# Side-chain replacements in a minibinder against CIC11C00000002509

The target was CIC11C00000002509 from [Candida] intermedia.

Target sequence: MDAASVRVNSTTLREFAGRIVRVVGKVESFDGASELARLNAGGPVDVLVPPGSHLEEGKIYEIIGKASVSDFKINAYSMLEVSDNTNLDVANKLATYVQKVPELFYST

Starting minibinder: NEKIKKKIRHAYSMGLELIYLYYGVRIKLAKSKKEKKKIKKEMKKALKEQKKVFKKAMKKAEKGEDTEEAFNYFEARIASLALKLEDIFNKYYN

Predicted starting complex, target first:
């Protein structure tokens, strides 16, 4: 796992504004004109994709990007479609689990 | 098929992360050096099995063969470890 990214979900994202984050979520909508996707990752998460890219509604993606400090949208630079059988509940819990044991993941 | 290989890598990695987290927390909570050694041994065995399934799945994917067995294995382990972690967090971090 790349130590430079922090696993987040909808409820933990705000805490990591300005950081490189990793989220796994199911695409609920994608607007090609604004290049804005709305994912469900234990709640809504907004993702801005690179120009010319798209995310498919109903598919699950792993997104890596920078969480905006102003509106908490994720400016994505990596988008990986993952298996439709991916356990979203566990992915969301994984983001929470890492916050419960910060001494294993944070050195500051 | 590169698309299938990427999905296998993700499932493998998510399973690895749960293995590291589960056994890491157990090691942290262990009360003796003997218990820690036992947990590290269990962790090593779990990592070896995870890697074995991954290597077999990548070979099958390269040959265009069915990889469903590997996904079933990874998802079952992911679900099992998540339940065990939930129990630990309810007992020790509540």
């Amino acid at each position: 796992m790349d130590a430079a990214s922090v696993r987040v979900n909808s409820t933990t994202l705000r805490e990591f504004a300005g950081r490189i984050v990793r989220v796994v979520g199911k695409v609920e909508s994608f607007d090609g004109a604004s290049e804005l996707a709305r994912l469900n990752a234990g709640g809504p998460v907004d993702v801005l994709v690179p120009p010319g890219s798209h995310l498919e509604e109903g598919k699950i993606y792993e997104i890596i990007g920078k969480a905006s400090v102003s509106d908490f949208k994720i400016n994505a630079y990596s988008m990986l479609e993952v298996s439709d059988n991916t356990n979203l509940d566990v992915a969301n819990k994984l983001a929470t689990y890492v916050q419960k044991v910060p001494e294993l993941f944070y050195s500051t | 098929n590169e698309k299938i290989k990427k999905k296998i890598r993700h499932a493998y990695s998510m399973g690895l992360e749960l293995i590291y987290l589960y056994y890491g927390v157990r090691i942290k909570l262990a009360k003796s050096k003997k218990e820690k050694k036992k947990i590290k041994k269990e962790m090593k065995k779990a990592l070896k099995e995870q890697k074995k399934v991954f290597k077999k799945a990548m070979k099958k994917a390269e040959k265009g063969e069915d990889t469903e067995e590997a996904f079933n294995y990874f998802e079952a382990r992911i679900a099992s470890l998540a339940l065990k972690l939930e129990d630990i967090f309810n007992k020790y971090y509540n």

All structures and binding outcomes described here were predicted from computed models of the interface, and none was measured.

## K28L and E68Q

In the starting binder, Lys28 formed a salt bridge with target Glu103, while Glu68 had no lasting contact. Once both were replaced, the predicted interaction strengthened, and the mutant became the baseline. Leu28 lay against target Glu103 and Leu104, and Gln68 grazed Asn85. Nonpolar contact may have been worth more than the ion pair, although neither replacement was tested alone.

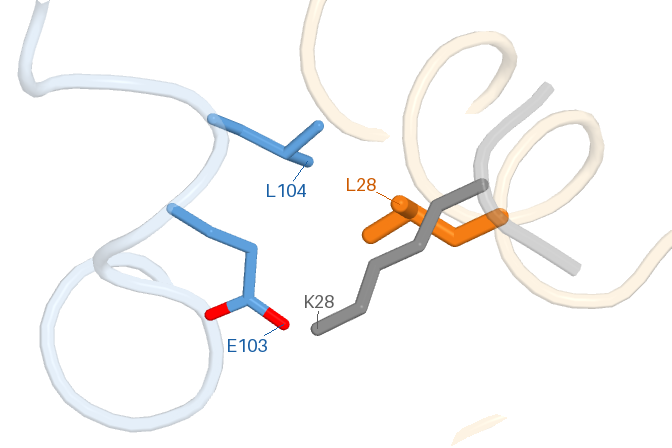
K28L beside target Glu103 and Leu104, with the old side chain gray, the new one orange and target residues blue. These views use one predicted model apiece and draw its polar contacts as dashes; some don't hold up in repeat predictions, and the text doesn't count them.

## I78K

Binder Ile78, on helix 3, rested against target Val90. I78K was a predicted gain for binding and was carried forward. Lys78 only brushed Val90, and binder Met14 and Leu18 lost contact with that residue. However, binder Asn72 gained a hydrogen bond to target Asn85, and binder Glu75 met Thr86, suggesting a better seating against this target loop.

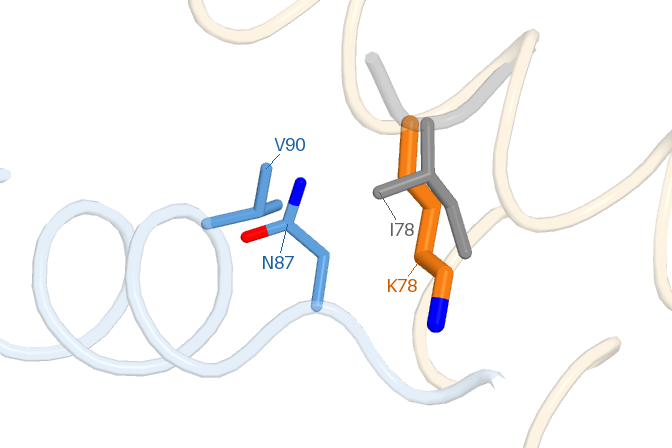
I78K with target Asn87 and Val90.

## L21K

Binder Leu21, on helix 1, leaned on target Tyr97. With L21K, the binder was predicted to hold the target far less tightly, and leucine was retained. No reliable bound arrangement emerged, probably because a charge was costly to bury against a largely nonpolar surface.

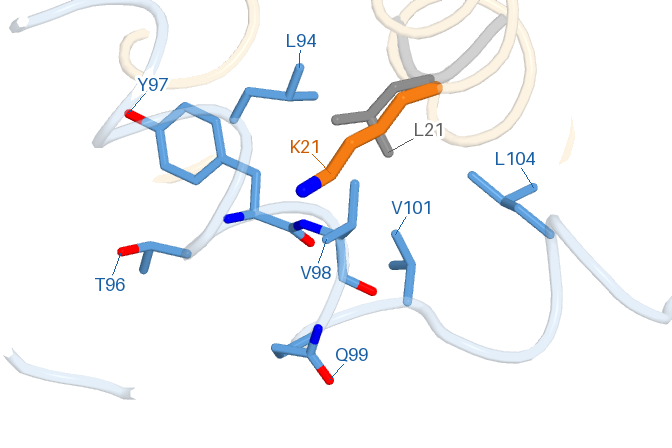
L21K laid onto the baseline pose, near target Leu94, Tyr97, Val98 and Val101.

## H10Q

Binder His10, on helix 1, hydrogen-bonded to target Glu62 and touched Leu80 and Val82. Once H10Q was introduced, the modelled interaction persisted essentially unaltered, and the baseline kept histidine. Glutamine made the same contacts, so the site apparently accepted a hydrogen-bonding group of similar reach without a ring.

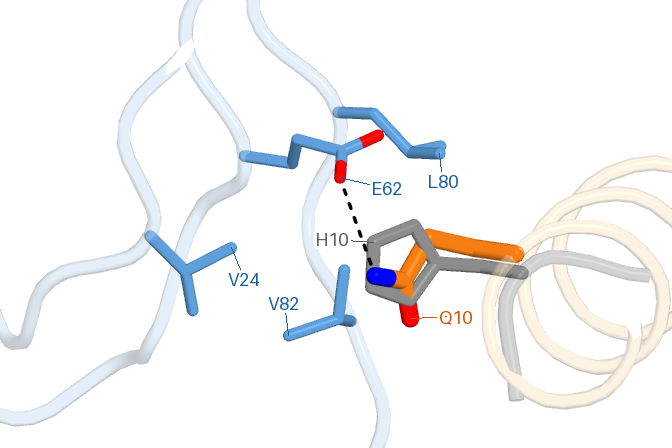
H10Q with target Glu62, Leu80 and Val82.

## L18F, Q50D and Q68T

Binder Leu18 touched target Leu94, Gln68 grazed target Asn85, and Gln50 on helix 2 had no regular partner. The three replacements were a computed gain for binding and entered the baseline. Phe18 spanned target Val90 and Leu94, while binder Phe71 gained a backbone hydrogen bond to Asn85. Neither Asp50 nor Thr68 engaged the target, so fuller coverage of the nonpolar patch by the ring was a plausible, though unisolated, cause.

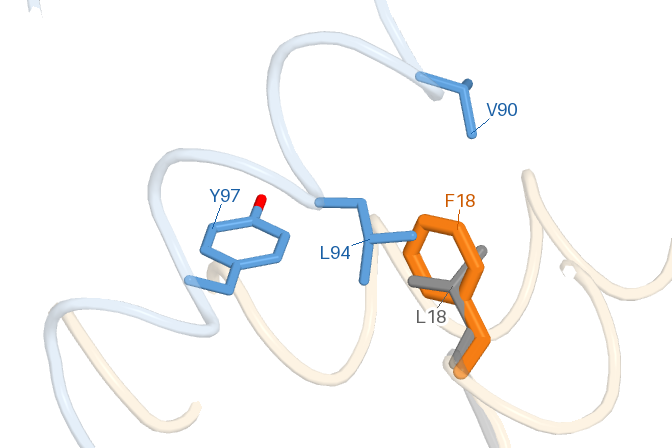
L18F with target Val90, Leu94 and Tyr97.

## G24F, E86F and F89Y

Binder Gly24 skimmed target Leu104, Glu86 paired with target Lys93, and Phe89 lay across target Tyr97, Lys100 and Val101. With all three replaced, the binder appeared to bind less tightly in the model, and the baseline stood.

Phe24 reached Val101, but Phe86 merely brushed Tyr97 and Tyr89 kept only Lys100. Binder Lys3, Val25 and Leu28 also parted from target Glu81, Val101 and Glu103, respectively. The added bulk may have unsettled the fit along the interface.

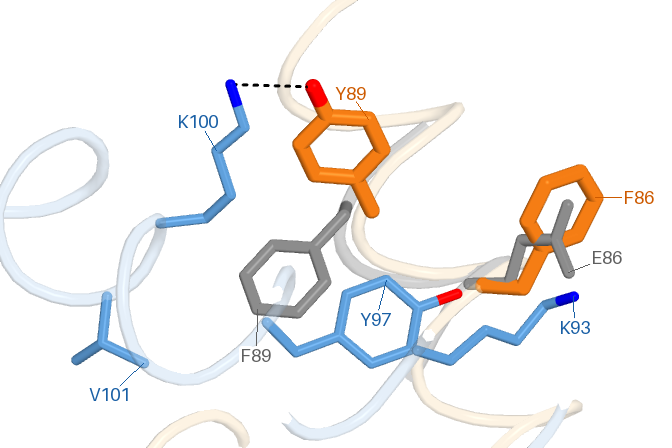
F89Y and E86F with target Lys93, Tyr97, Lys100 and Val101.

## E75T and E86L

Binder Glu75 lay along target Asn85 and Thr86 and hydrogen-bonded to the Asn87 backbone, while binder Glu86 bridged to Lys93. Replacing both was a large predicted loss for binding, and neither change was kept. The complex could not be modelled with confidence. Threonine may have been too short to reach the loop, and leucine could not form a salt bridge.

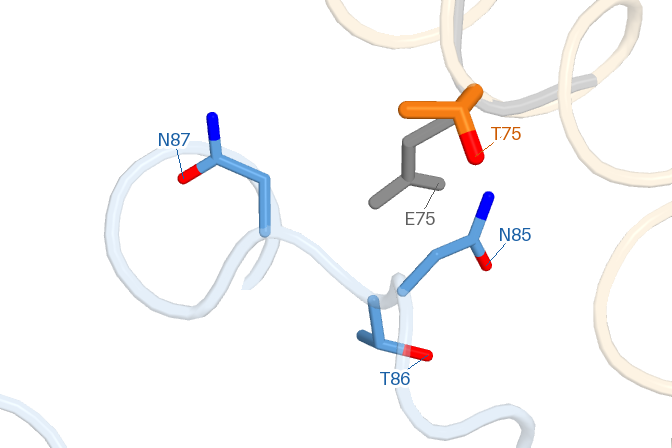
E75T superimposed on the baseline pose, with target Asn85, Thr86 and Asn87.

## E75R

This mutant changed only binder Glu75, the partner of target Asn85, Thr86 and Asn87. With E75R, the binder was expected to bind about as tightly, and the baseline was unchanged. Arg75 hydrogen-bonded to the Asn85 backbone, while binder Phe89 lost target Val101. Tolerance of the reversed charge suggested that reach and hydrogen bonding mattered more here than sign.

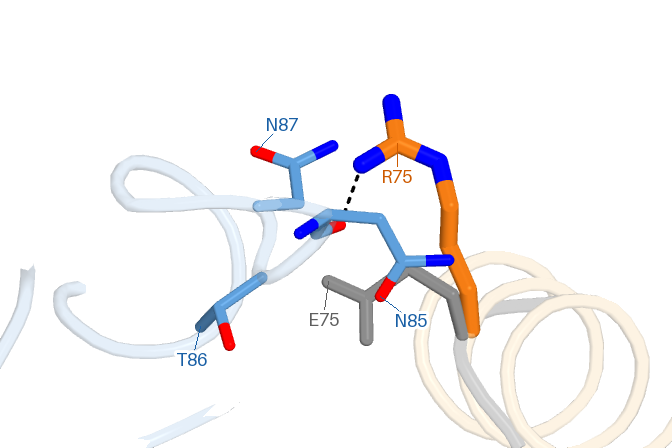
E75R with target Asn85, Thr86 and Asn87.

## V25A and E75L

Binder Val25 touched target Val101, and Glu75 held the target loop from Asn85 to Asn87. Once both were replaced, the predicted interaction weakened greatly, and the mutant was set aside. Ala25 only grazed target Leu104, and Leu75 scarcely met the loop. Binder Phe71 lost its backbone hydrogen bond, although Phe18 and Leu21 gained target Tyr97 and Val101, respectively. Lost polar bonding and a smaller side chain at position 25 could both have contributed.

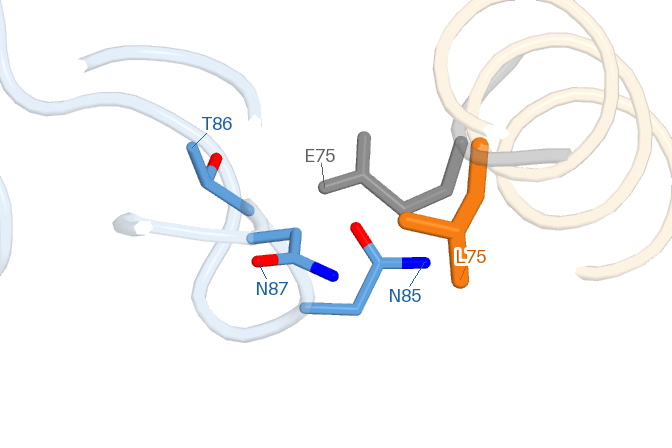
E75L with target Asn85, Thr86 and Asn87.

## F18M, F71Y and L85V

Binder Phe18 covered target Val90 and Leu94, Phe71 engaged target Ser83 and Asn85, and Leu85 touched target Tyr97. The combination was a modelled loss for binding and was dropped. Tyr71 kept Ser83 and Val85 kept Tyr97, but Met18 reached only Leu94. The hydrogen bonds from binder positions 71 and 72 to Asn85 also vanished. New contacts from binder Tyr20 to target Phe105 and from binder Glu86 to Tyr97 apparently did not compensate.

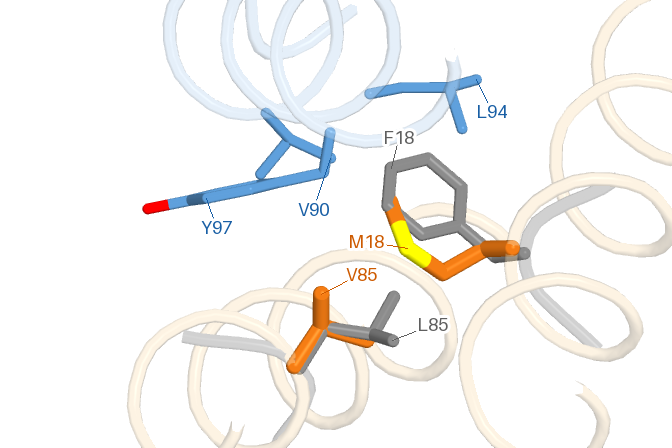
F18M and L85V with target Val90, Leu94 and Tyr97.

## F18R and F71I

Two binder rings were replaced: Phe18, against target Val90 and Leu94, and Phe71, beside target Ser83 and Asn85. The pair was a large predicted loss for binding, leaving the baseline in place. No dependable pose was found. A charge on the nonpolar patch was a likely cause, though F71I may have shared the blame.

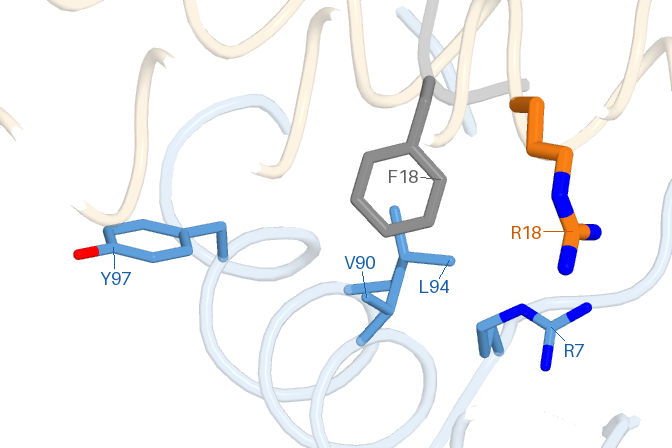
F18R with target Arg7, Val90, Leu94 and Tyr97.

## K3M, E17R and F18L

Binder Lys3 and Glu17 formed salt bridges with target Glu81 and Arg7, respectively, and Phe18 sat on target Val90 and Leu94. With these replacements, the binder was predicted to bind far less tightly, and none was adopted. Its placement became uncertain. Leucine had served at position 18 earlier, so suspicion fell more on the lost ion pairs and on repulsion between Arg17 and target Arg7.

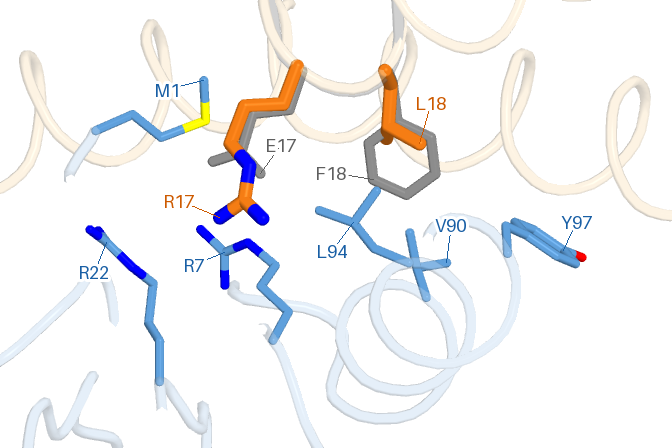
E17R and F18L laid onto the baseline pose, near target Arg7, Arg22, Val90 and Leu94.

## K3Q, F18D and F89V

Binder Lys3 paired with target Glu81, Phe18 covered target Val90 and Leu94, and Phe89 met target Tyr97, Lys100 and Val101. Once all three were replaced, the computed interaction weakened sharply, and the baseline remained. The models gave no trustworthy complex. Removing both rings and a salt bridge, while facing a carboxylate toward nonpolar residues, probably stripped away too much support.

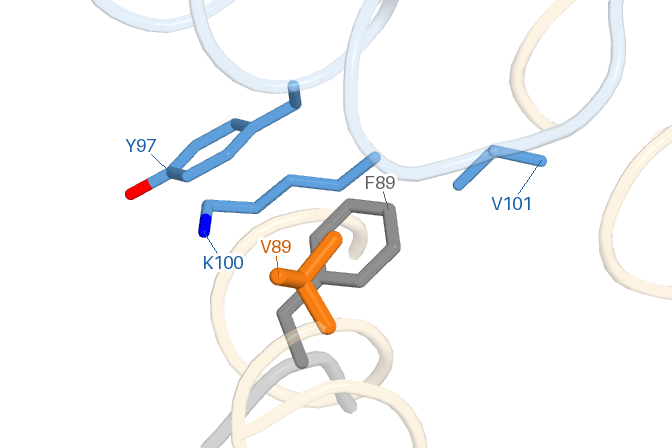
F89V with target Tyr97, Lys100 and Val101.

## M14F, E17Y and G24E

Along binder helix 1, Met14 touched target Ala91 and Leu94, Glu17 engaged target Arg7 and Leu94, and Gly24 skimmed target Leu104. This set was a severe predicted loss for binding and was discarded. Its contacts could not be assigned reliably. Crowding by the rings, loss of the Arg7 salt bridge and a charge near Leu104 were all possible causes.

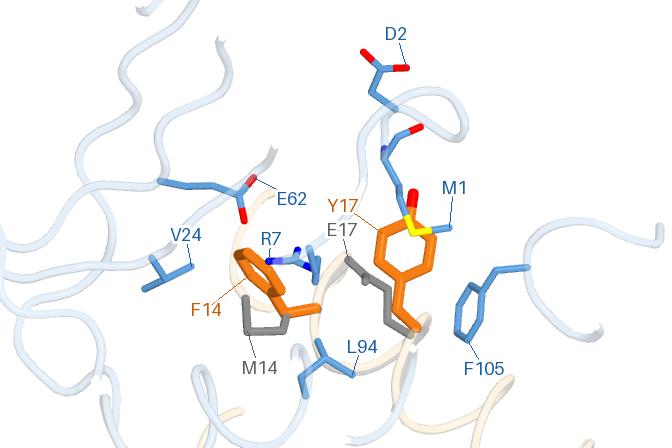
E17Y and M14F superimposed on the baseline pose, near target Arg7, Leu94 and Phe105.

## L21G, V25F and A79F

Binder Leu21 lay against target Tyr97 and Phe105, Val25 touched target Val101, and Ala79 grazed target Val90. With the three replacements, modelled binding was much looser, and the mutant was not retained. The binder shifted: Gly21 hardly reached Tyr97, Phe25 landed on Val90, and Phe79 found no stable partner. Binder Leu28 lost target Glu103 and Leu104, and Phe89 lost Val101. A gap beside new bulk probably spoiled the match between the surfaces.

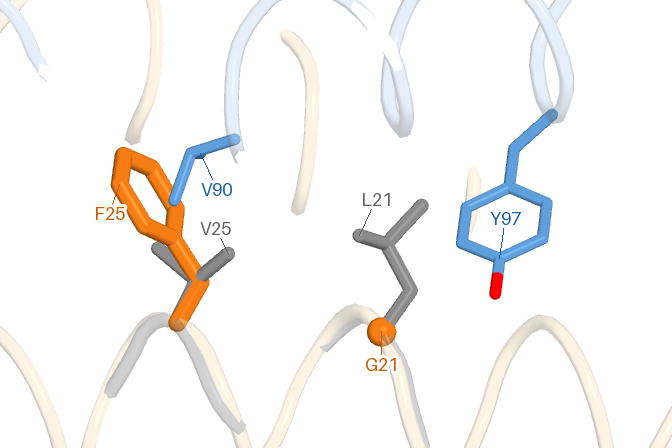
L21G and V25F with target Val90 and Tyr97, the old binder laid onto the new pose.

## A82Y

Binder Ala82, on helix 3, made a backbone hydrogen bond with target Tyr97. Once A82Y was introduced, the predicted interaction weakened, and alanine stayed. Tyr82 contacted target Val90, Lys93 and Tyr97, but the salt bridge from binder Glu86 to Lys93 disappeared. The ring seemingly displaced polar interactions worth more than its added surface.

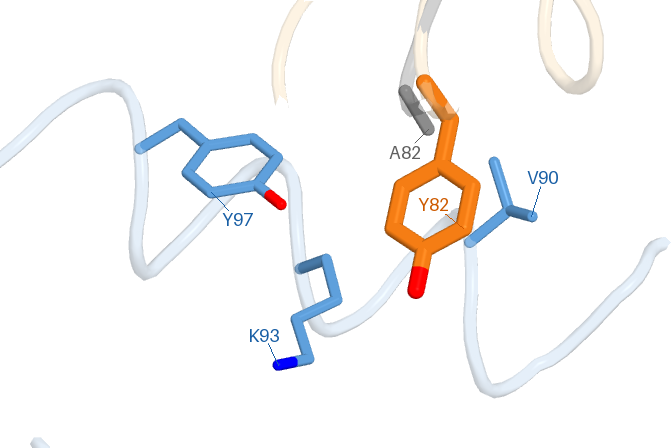
A82Y with target Val90, Lys93 and Tyr97.

## The design carrying L18F, K28L, Q50D, E68T and I78K

The best design was the baseline established by L18F, Q50D and Q68T. It was predicted to bind far better than the starting binder, through a confidently modelled interface.

Final sequence: NEKIKKKIRHAYSMGLEFIYLYYGVRILLAKSKKEKKKIKKEMKKALKEDKKVFKKAMKKAEKGEDTTEAFNYFEARKASLALKLEDIFNKYYN

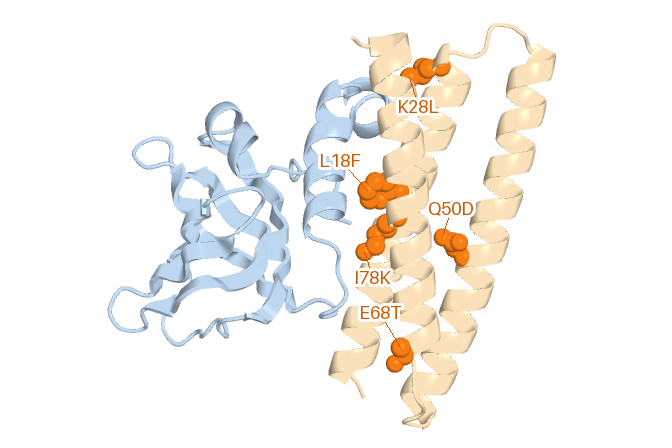
The final complex, with the target pale blue, the binder pale orange and side chains differing from the start as orange spheres.

The predictions favored nonpolar binder side chains along the target's helical surface from Val90 to Phe105: Met14, Phe18, Leu21, Val25 and Leu28 on helix 1, with Leu85, Phe89 and the Tyr93 ring on helix 3. Position 78 was an exception, preferring lysine to isoleucine.

Around this core, the favored design matched charges, setting binder Lys3 and Lys7 against target Glu81, Glu17 against target Arg7, and Glu86 against target Lys93. Histidine or glutamine at binder position 10 suited target Glu62. The target's Asn85 loop took hydrogen bonds from binder positions 71 and 72 and from a long polar side chain of either charge at 75.

Single replacements argued against lysine at position 21 and a bulky ring at 82. Less directly, combined replacements argued against charge at 18, shrinking the nonpolar anchors, and giving up the salt bridges or the hydrogen bonds to the loop.